The site on this PRC-barrel domain-containing protein from Sphaerobacter posed a problem of mixed chemistry. Its strands offered glycines, a proline and aliphatic side chains, while the loops around them carried both acidic and basic groups. A binder had to cover a nonpolar surface without stranding the charges at its rim.

Target sequence: MSEHRADIHRGVPVVDSDGRGVGIVAGVREDDFLVHRLEACGIYIPKDAVARVESDRVVLSRGVTDIELERWPREMHWPISAGAGGADDFPS

Starting binder, a 121-residue nanobody: QVQLQESGGGLVQAGGSLRLSCAASGRTFSIRFMGWFRQAPGTEREFVAAISWRDGITYYADSVKGRFTISIDKAKNTVYLQMNSLKPEDTAVYYCAAFARDSGGTLYLYWGQGTQVTVSS

Backbone model:
């Protein structure tokens, strides 16, 4: 039953398994959602990494350190005029 | 700790406007994100609007797009919600939320106490 993943909406805060802030939902796709991490580049988090969706936050099943180790796609930042190969990150 | 204090709620007729404010205070903190949620009696708390502190990127619930505007004053650690074209279904307690880093460097989600907005028909 995946009803909790269906409630993920743009603008909702995301916290890790320990209640630590991860970021804000910036977009939702079929199997994942984009999180704008507040001090790092955006990351696409799979919906099955969600432990639960509460009315005012998304709670992940992992801690922030573990999230950094996952190979989930990062958001590429394309300059509109540049075509391919723009700067891809705001790591940190 | 970070404390959030909402103000600006009240009673207004449908079609009217209100401006909510939420000021953050406390020892040694830095705000990364602020936003607004609301809760009407018998419902779950729902997202309204939010803004990232550094980049100013805004997020709105579909039900308020075009009517509500979120903004910030970084010098005052304050977020605002300008609510126009208010409808009776906007009646709720409005809660301020913030992601802020405390003195230990950990990012936490903080909540205000809420302010009542009542829109009469």
């Amino acid at each position: 039953m995946s009803e909790h993943r269906a409630d993920i909406h743009r603008g909702v805060p995301v916290v890790d398994s320990d209640g630590r802030g991860v970021g804000i939902v910036a977009g939702v796709r079929e199997d994942d959602f984009l999180v704008h991490r507040l001090e790092a580049c955006g990351i696409y988090i799979p919906k099955d990494a969600v432990a639960r969706v509460e009315s005012d936050r998304v709670v992940l099943s992992r801690g922030v350190t573990d999230i950094e180790l996952e190979r989930w796609p990062r958001e590429m930042h394309w300059p509109i005029s540049a075509g391919a190969g723009g700067a891809d990150d705001f790591p940190s | 700790q970070v404390q959030l204090q909402e103000s600006g709620g009240g009673l207004v007729q449908a079609g009217g406007s209100l401006r909510l404010s939420c000021a953050a205070s406390g020892r040694t903190f830095s705000i990364r994100f602020m936003g607004w949620f609301r809760q009407a009696p018998g419902t779950e708390r729902e997202f309204v609007a939010a803004i990232s502190w550094r980049d100013g990127i805004t997020y709105y619930a579909d039900s308020v797009k075009g009517r509500f505007t979120i903004s910030i004053d970084k010098a005052k650690n304050t977020v605002y919600l300008q609510m126009n074209s208010l409808k009776p279904e906007d009646t709720a307690v409005y809660y301020c939320a913030a992601f802020a880093r405390d003195s230990g460097g950990t990012l936490y989600l903080y909540w205000g106490q809420g302010t009542q907005v009542t829109v009469s028909s």

Numbering runs sequentially along each chain, with no antibody scheme, and residues belong to the binder unless marked as the target's. All structures and shifts in binding described here were computed, and none was measured.

At the start, F99 in CDR3 lay across target P13, V15, G21, I24 and L38, and the backbone of L107 was hydrogen-bonded to that of target G21. R32 and R101 formed salt bridges with target E39.

The first trial made two changes in CDR2, A50→Y and S52→I, and predicted affinity rose sharply. Neither small residue had kept a lasting contact, whereas Y50 rested against target I24 and I52 grazed target L38. The binder also repositioned, giving up the salt bridge from R45 to target D56 and the hydrogen bond from Y59 to target H36. The added nonpolar bulk probably filled unused space, and both changes were carried forward.

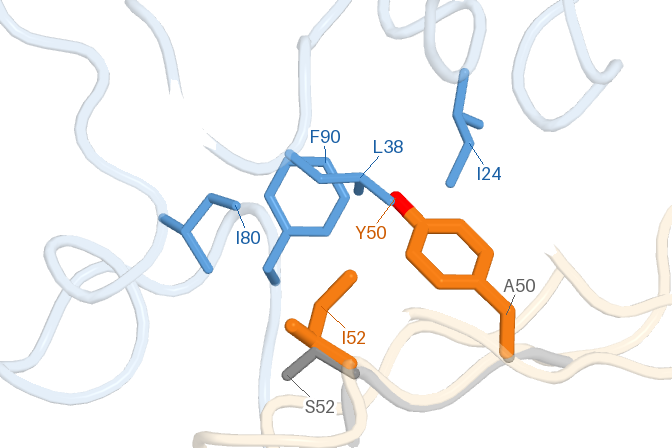
A50→Y and S52→I near target I24 and L38, with the old binder laid onto the new pose, old side chains in gray, new ones in orange and target residues in blue. These views use one predicted model apiece and draw its polar contacts as dashes; the text goes by what most predictions agree on, which may be fewer bonds.

With I57→L in CDR2 and L107→S in CDR3, computed binding went down. L57 lost the contact that isoleucine had made with target S81. S107 kept the backbone hydrogen bond to target G21 but no longer nestled against that residue, suggesting that a small polar side chain covered this spot too poorly. Both changes were dropped.

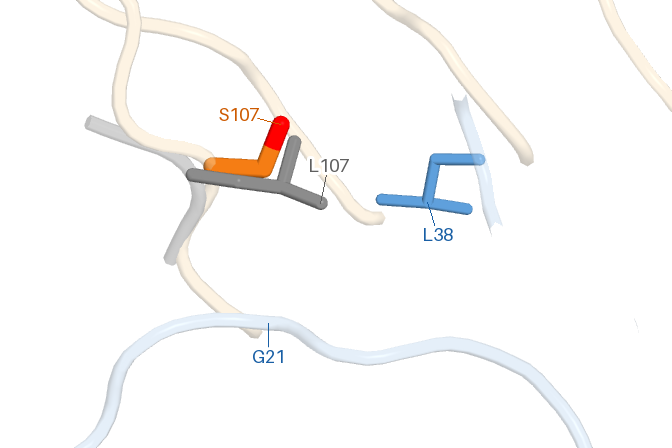
L107→S beside target G21 and L38.

T106→F and L109→I, both in CDR3, gave a much poorer predicted binder. F106 leaned on target R20 just as threonine had. L109 had spanned target P13, V15 and R57, but isoleucine, which branches closer to the backbone, reached only P13. F99 also lost touch with target L38. Leucine's shape may have mattered, although the larger residue at 106 could have shared the cost.

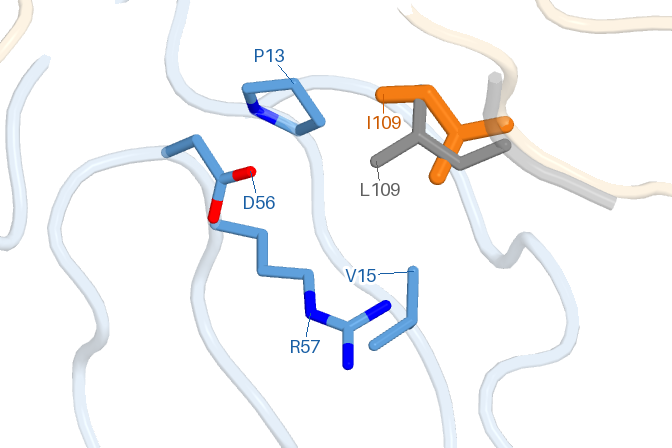
L109→I with target P13, V15, D56 and R57.

The next trial combined I52→S with Y108→K in CDR3, and predicted affinity fell steeply. S52 gave up the light contact with target L38, while K108 made none of tyrosine's glancing contacts with target G19, R20 and G21. The binder moved as well. Such faint contacts did not readily explain so large a loss.

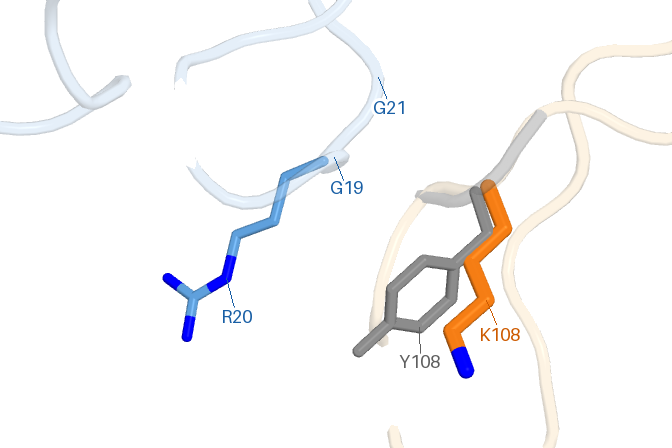
Y108→K near target G19, R20 and G21.

For F33→G in CDR1 together with F99→W, the predicted effect was strongly negative, and the complex could no longer be modelled reliably. Both phenylalanines had touched target I24 and L38, and F99 had also covered target P13, G21 and G23. Removing one ring while enlarging the other plausibly spoiled the fit over this nonpolar patch.

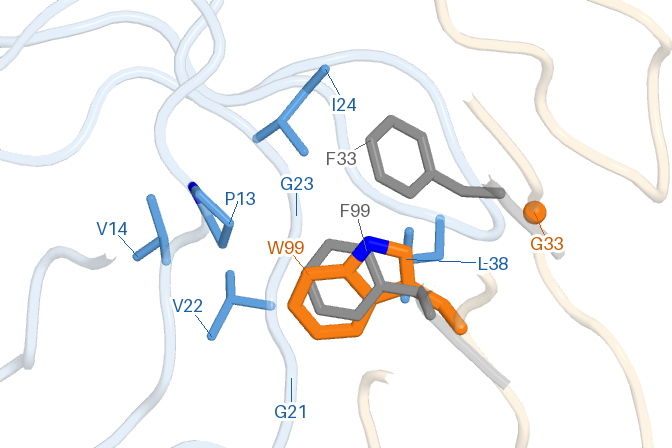
F33→G and F99→W with target P13, G21, G23, I24 and L38.

Pairing I52→S with Y108→I sent computed binding far down. S52 again had no lasting contact and I108 merely brushed target G21, though Y50 gained a hydrogen bond to target H36. Two large losses now shared serine at 52, which hinted that a larger nonpolar residue was useful there, but both trials had also removed Y108.

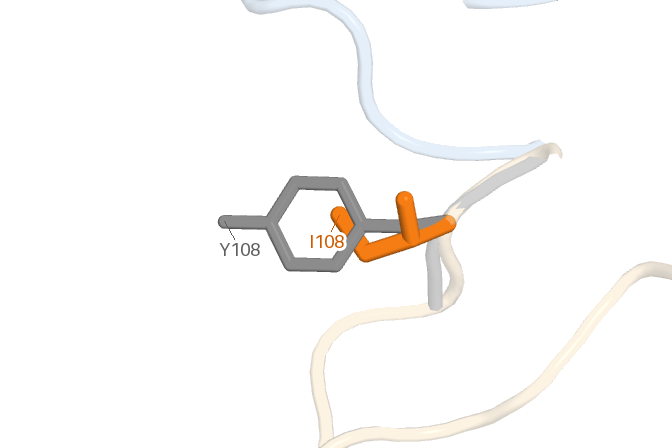
Y108→I, with the old binder laid onto the new pose and no target residue near enough to draw.

Predicted affinity increased with Y50→W and Y59→L, both in CDR2. Tyrosine at 50 had rested only on target I24, whereas tryptophan extended over target G11 and P13 too and hydrogen-bonded to the G11 backbone. A broad ring with an NH donor suits a glycine, whose lack of a side chain leaves the backbone accessible. L59 surrendered tyrosine's hydrogen bond to target R10 and only skimmed target R10 and I24. The contacts pointed to W50 as the likelier source of the gain, and the pair became part of the best design so far.

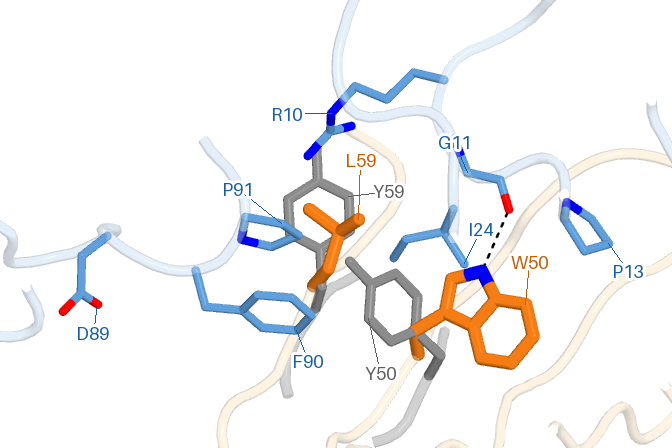
Y50→W and Y59→L with target R10, G11, P13 and I24.

When W50→A was tried with Y108→Q, predicted affinity decreased. Alanine lost the hydrogen bond and all the ring's contacts with target G11, P13 and I24. Q108 only grazed target G19 and R20, where tyrosine had sat against G19. The binder resettled and F99 picked up target V15 and L38, apparently too little to compensate.

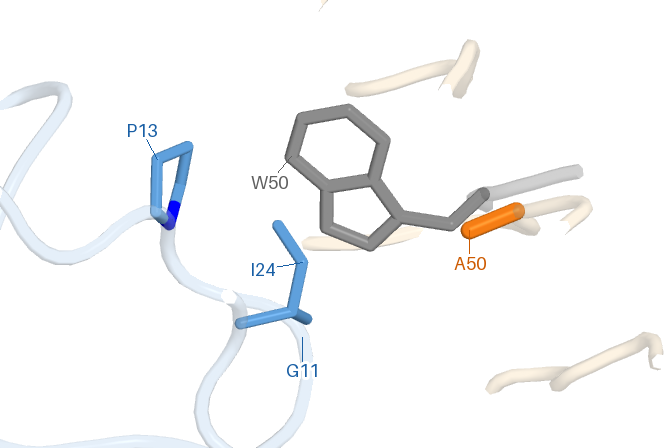
W50→A beside target G11, P13 and I24.

The CDR2 changes I52→M and I57→P left computed binding essentially unchanged. Methionine kept isoleucine's contact with target W78 and added target L38, while proline lost the contact with target F90. Either these effects cancelled or both positions had some latitude. The best design so far kept its isoleucines.

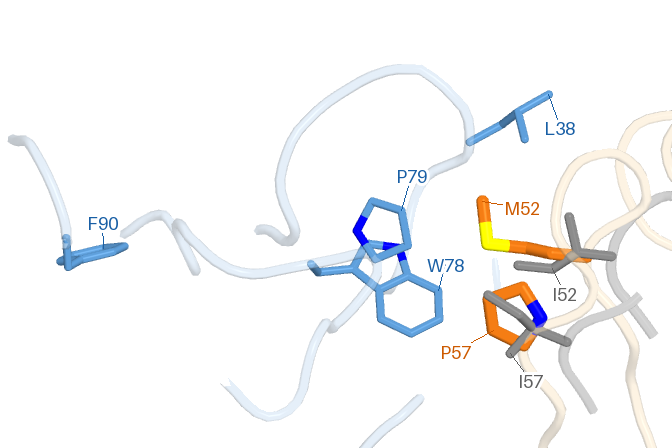
I52→M and I57→P near target L38, W78 and F90.

F33→K with T106→E produced a poorer predicted binder. E106 added a salt bridge to its contact with target R20, and K33 touched target I24 as well as the L38 that phenylalanine had met. I52, however, lost target W78. Placing a charge beside aliphatic residues may have cost more than an ion pair at the rim could return.

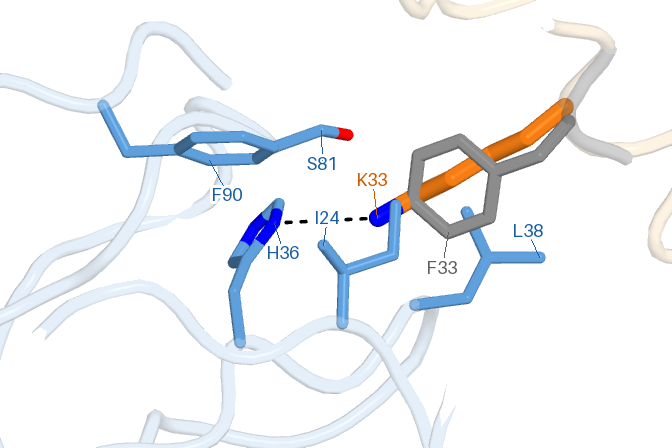
F33→K with target I24, H36 and L38.

After L107→Y and L109→T in CDR3, predicted affinity fell a long way, and no dependable binding arrangement emerged. L107 had lain against target G21 and L38, and L109 against target P13, V15 and R57. A bulky ring at one position and a short polar group at the other probably made poor substitutes for leucine along these strands.

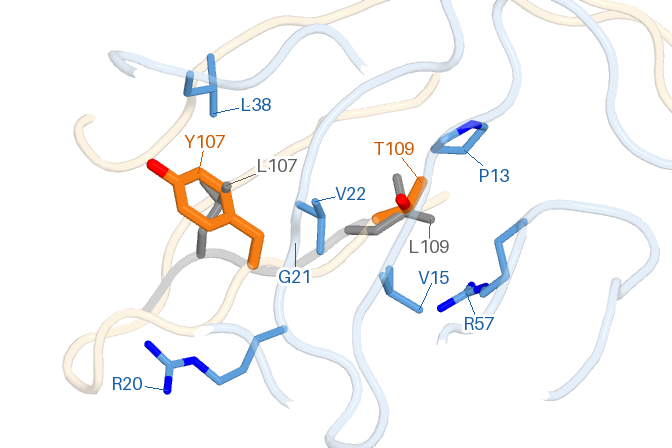
L107→Y and L109→T laid onto the earlier design's pose, with target P13, V15, G21, L38 and R57.

W50→I combined with L107→Y also had a large negative predicted effect. I50 still touched target G11 and I24, but lost target P13 and could not donate the hydrogen bond. Y107 kept its backbone bond to target G21, while its side chain left that residue and lay against target L38 and E39. The binder shifted, and L109 lost target V15. Tyrosine may have been too large for 107, though it was never tested alone.

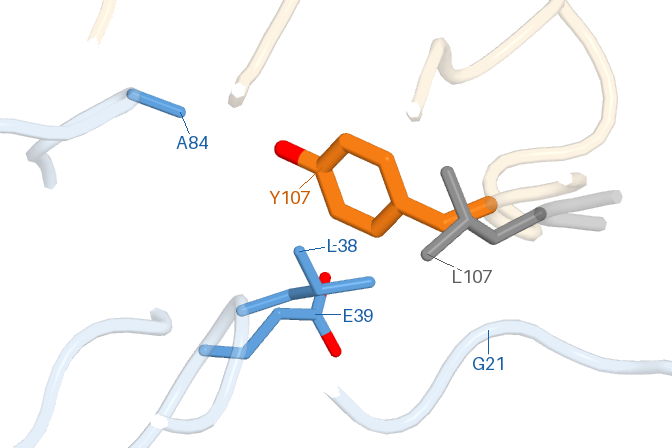
L107→Y near target G21, L38 and E39.

The trial of F33→L and Y108→R raised computed binding. Leucine preserved the contact with target L38, so an aromatic ring seemed unnecessary at 33. Arginine exchanged tyrosine's contact with target G19 for a hydrogen bond to the backbone of target D18. Its long reach and multiple donors might explain why it found a partner that lysine, glutamine and isoleucine had not. The gain, which could have come from either change, arose even though framework K65 moved near the like-charged target R10. Both changes were kept.

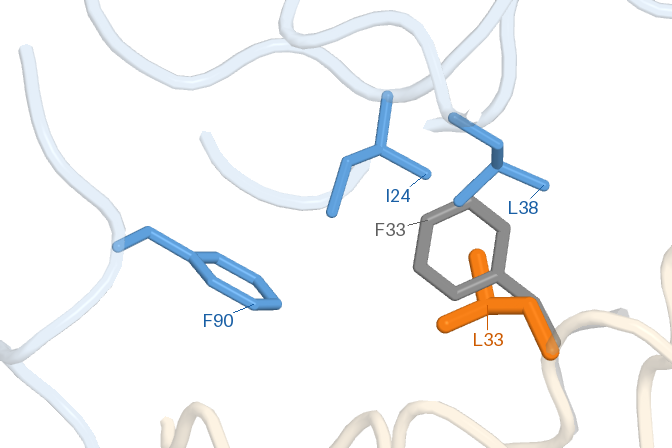
F33→L with target I24, L38 and F90.

R32→E in CDR1 and L107→V made no real difference to predicted affinity. The charge reversal replaced the salt bridge to target E39 with a hydrogen bond to target S81. Valine retained the backbone bond to target G21, and its side chain met target L38 instead of G21. This suggested that the R32 salt bridge was dispensable and that 107 accepted another modest aliphatic residue. Neither change was adopted.

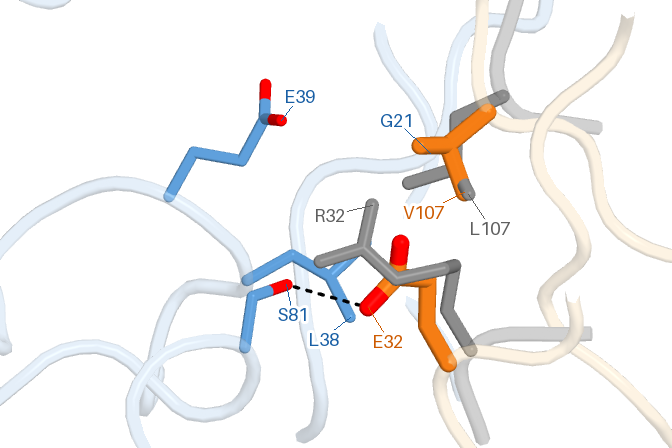
R32→E and L107→V with target G21, L38, E39 and S81.

With W50→F and F99→D, computed binding went down drastically, and the binder could not be placed with confidence. Phenylalanine lacked the NH that W50 had offered to target G11. Aspartate put a charge where F99 had covered target P13, G21 and G23, a surface with little to compensate it.

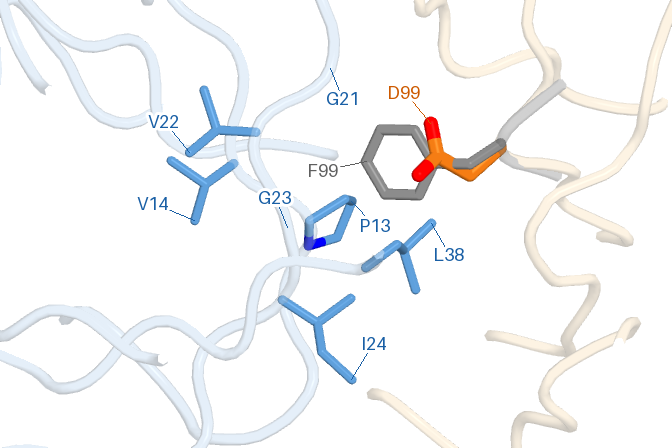
F99→D laid onto the earlier design's pose, with target P13, G21, G23 and I24.

W50→Y alongside F99→G yielded a far poorer predicted binder, again without a trustworthy structure. Tyrosine at 50 had been compatible with a well-defined complex earlier, so suspicion fell mainly on glycine, which left no side chain to cover target P13, G21 and G23.

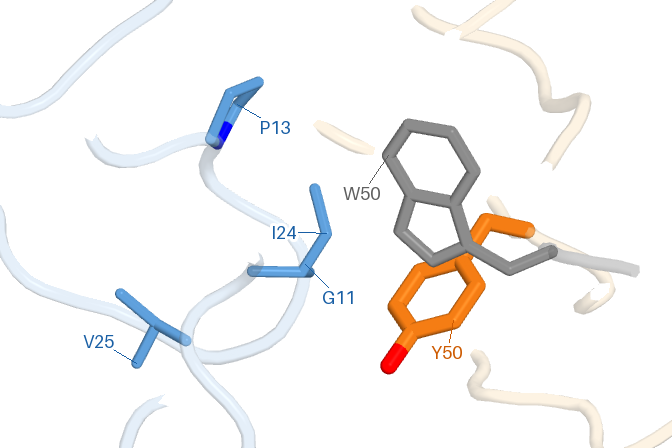
W50→Y beside target G11, P13 and I24.

The CDR2 pair R54→Y and L59→F left predicted affinity about level. Y54 reached target G83 where arginine had made no lasting contact, and F59 sat more firmly against target I24 than leucine had, with some movement of the binder. The extra contacts brought no evident benefit, and neither change was retained.

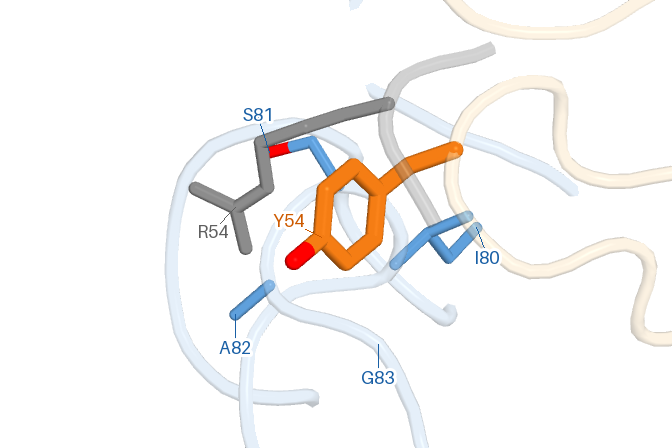
R54→Y near target I80, S81, A82 and G83.

The best design overall came from the F33→L and Y108→R trial. It carried F33→L, A50→W, S52→I, Y59→L and Y108→R relative to the start, and was a far better predicted binder with a confidently modelled interface.

Final sequence: QVQLQESGGGLVQAGGSLRLSCAASGRTFSIRLMGWFRQAPGTEREFVAWIIWRDGITLYADSVKGRFTISIDKAKNTVYLQMNSLKPEDTAVYYCAAFARDSGGTLRLYWGQGTQVTVSS

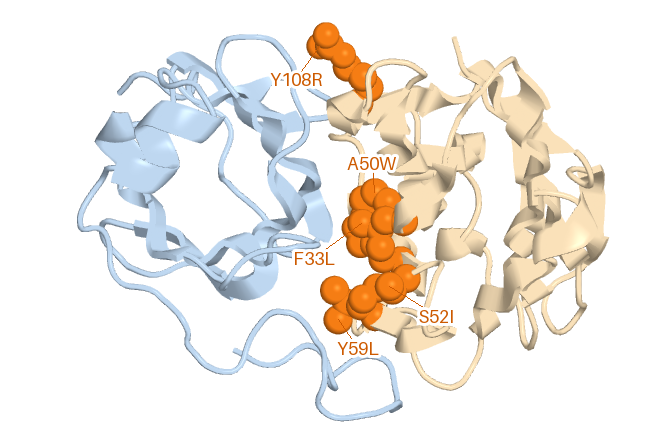
The whole final complex, with the target in pale blue, the binder in pale orange and side chains that differ from the start as orange spheres.

Taken together, the predictions favored close nonpolar coverage of the target's strands, supported by hydrogen bonds to its backbone. They favored tryptophan at 50, covering target G11, P13 and I24 and bonding to G11, and phenylalanine at 99, over target P13, G21 and G23. Leucine was preferred at 109 against target P13, V15 and R57, and leucine or valine at 107, whose backbone paired with target G21. Around this core, they favored leucine at 33 beside target L38, isoleucine or methionine at 52, and arginine at 108 reaching the backbone of target D18. Positions 32, 54, 57 and 59 appeared more forgiving.

The predictions argued against replacing F99 or W50, putting glycine or lysine at 33, serine at 52, serine or tyrosine at 107, or a β-branched residue at 109. They gave little support to pursuing salt bridges at the rim. Because every trial made two changes at once, each preference for a single residue remains an inference.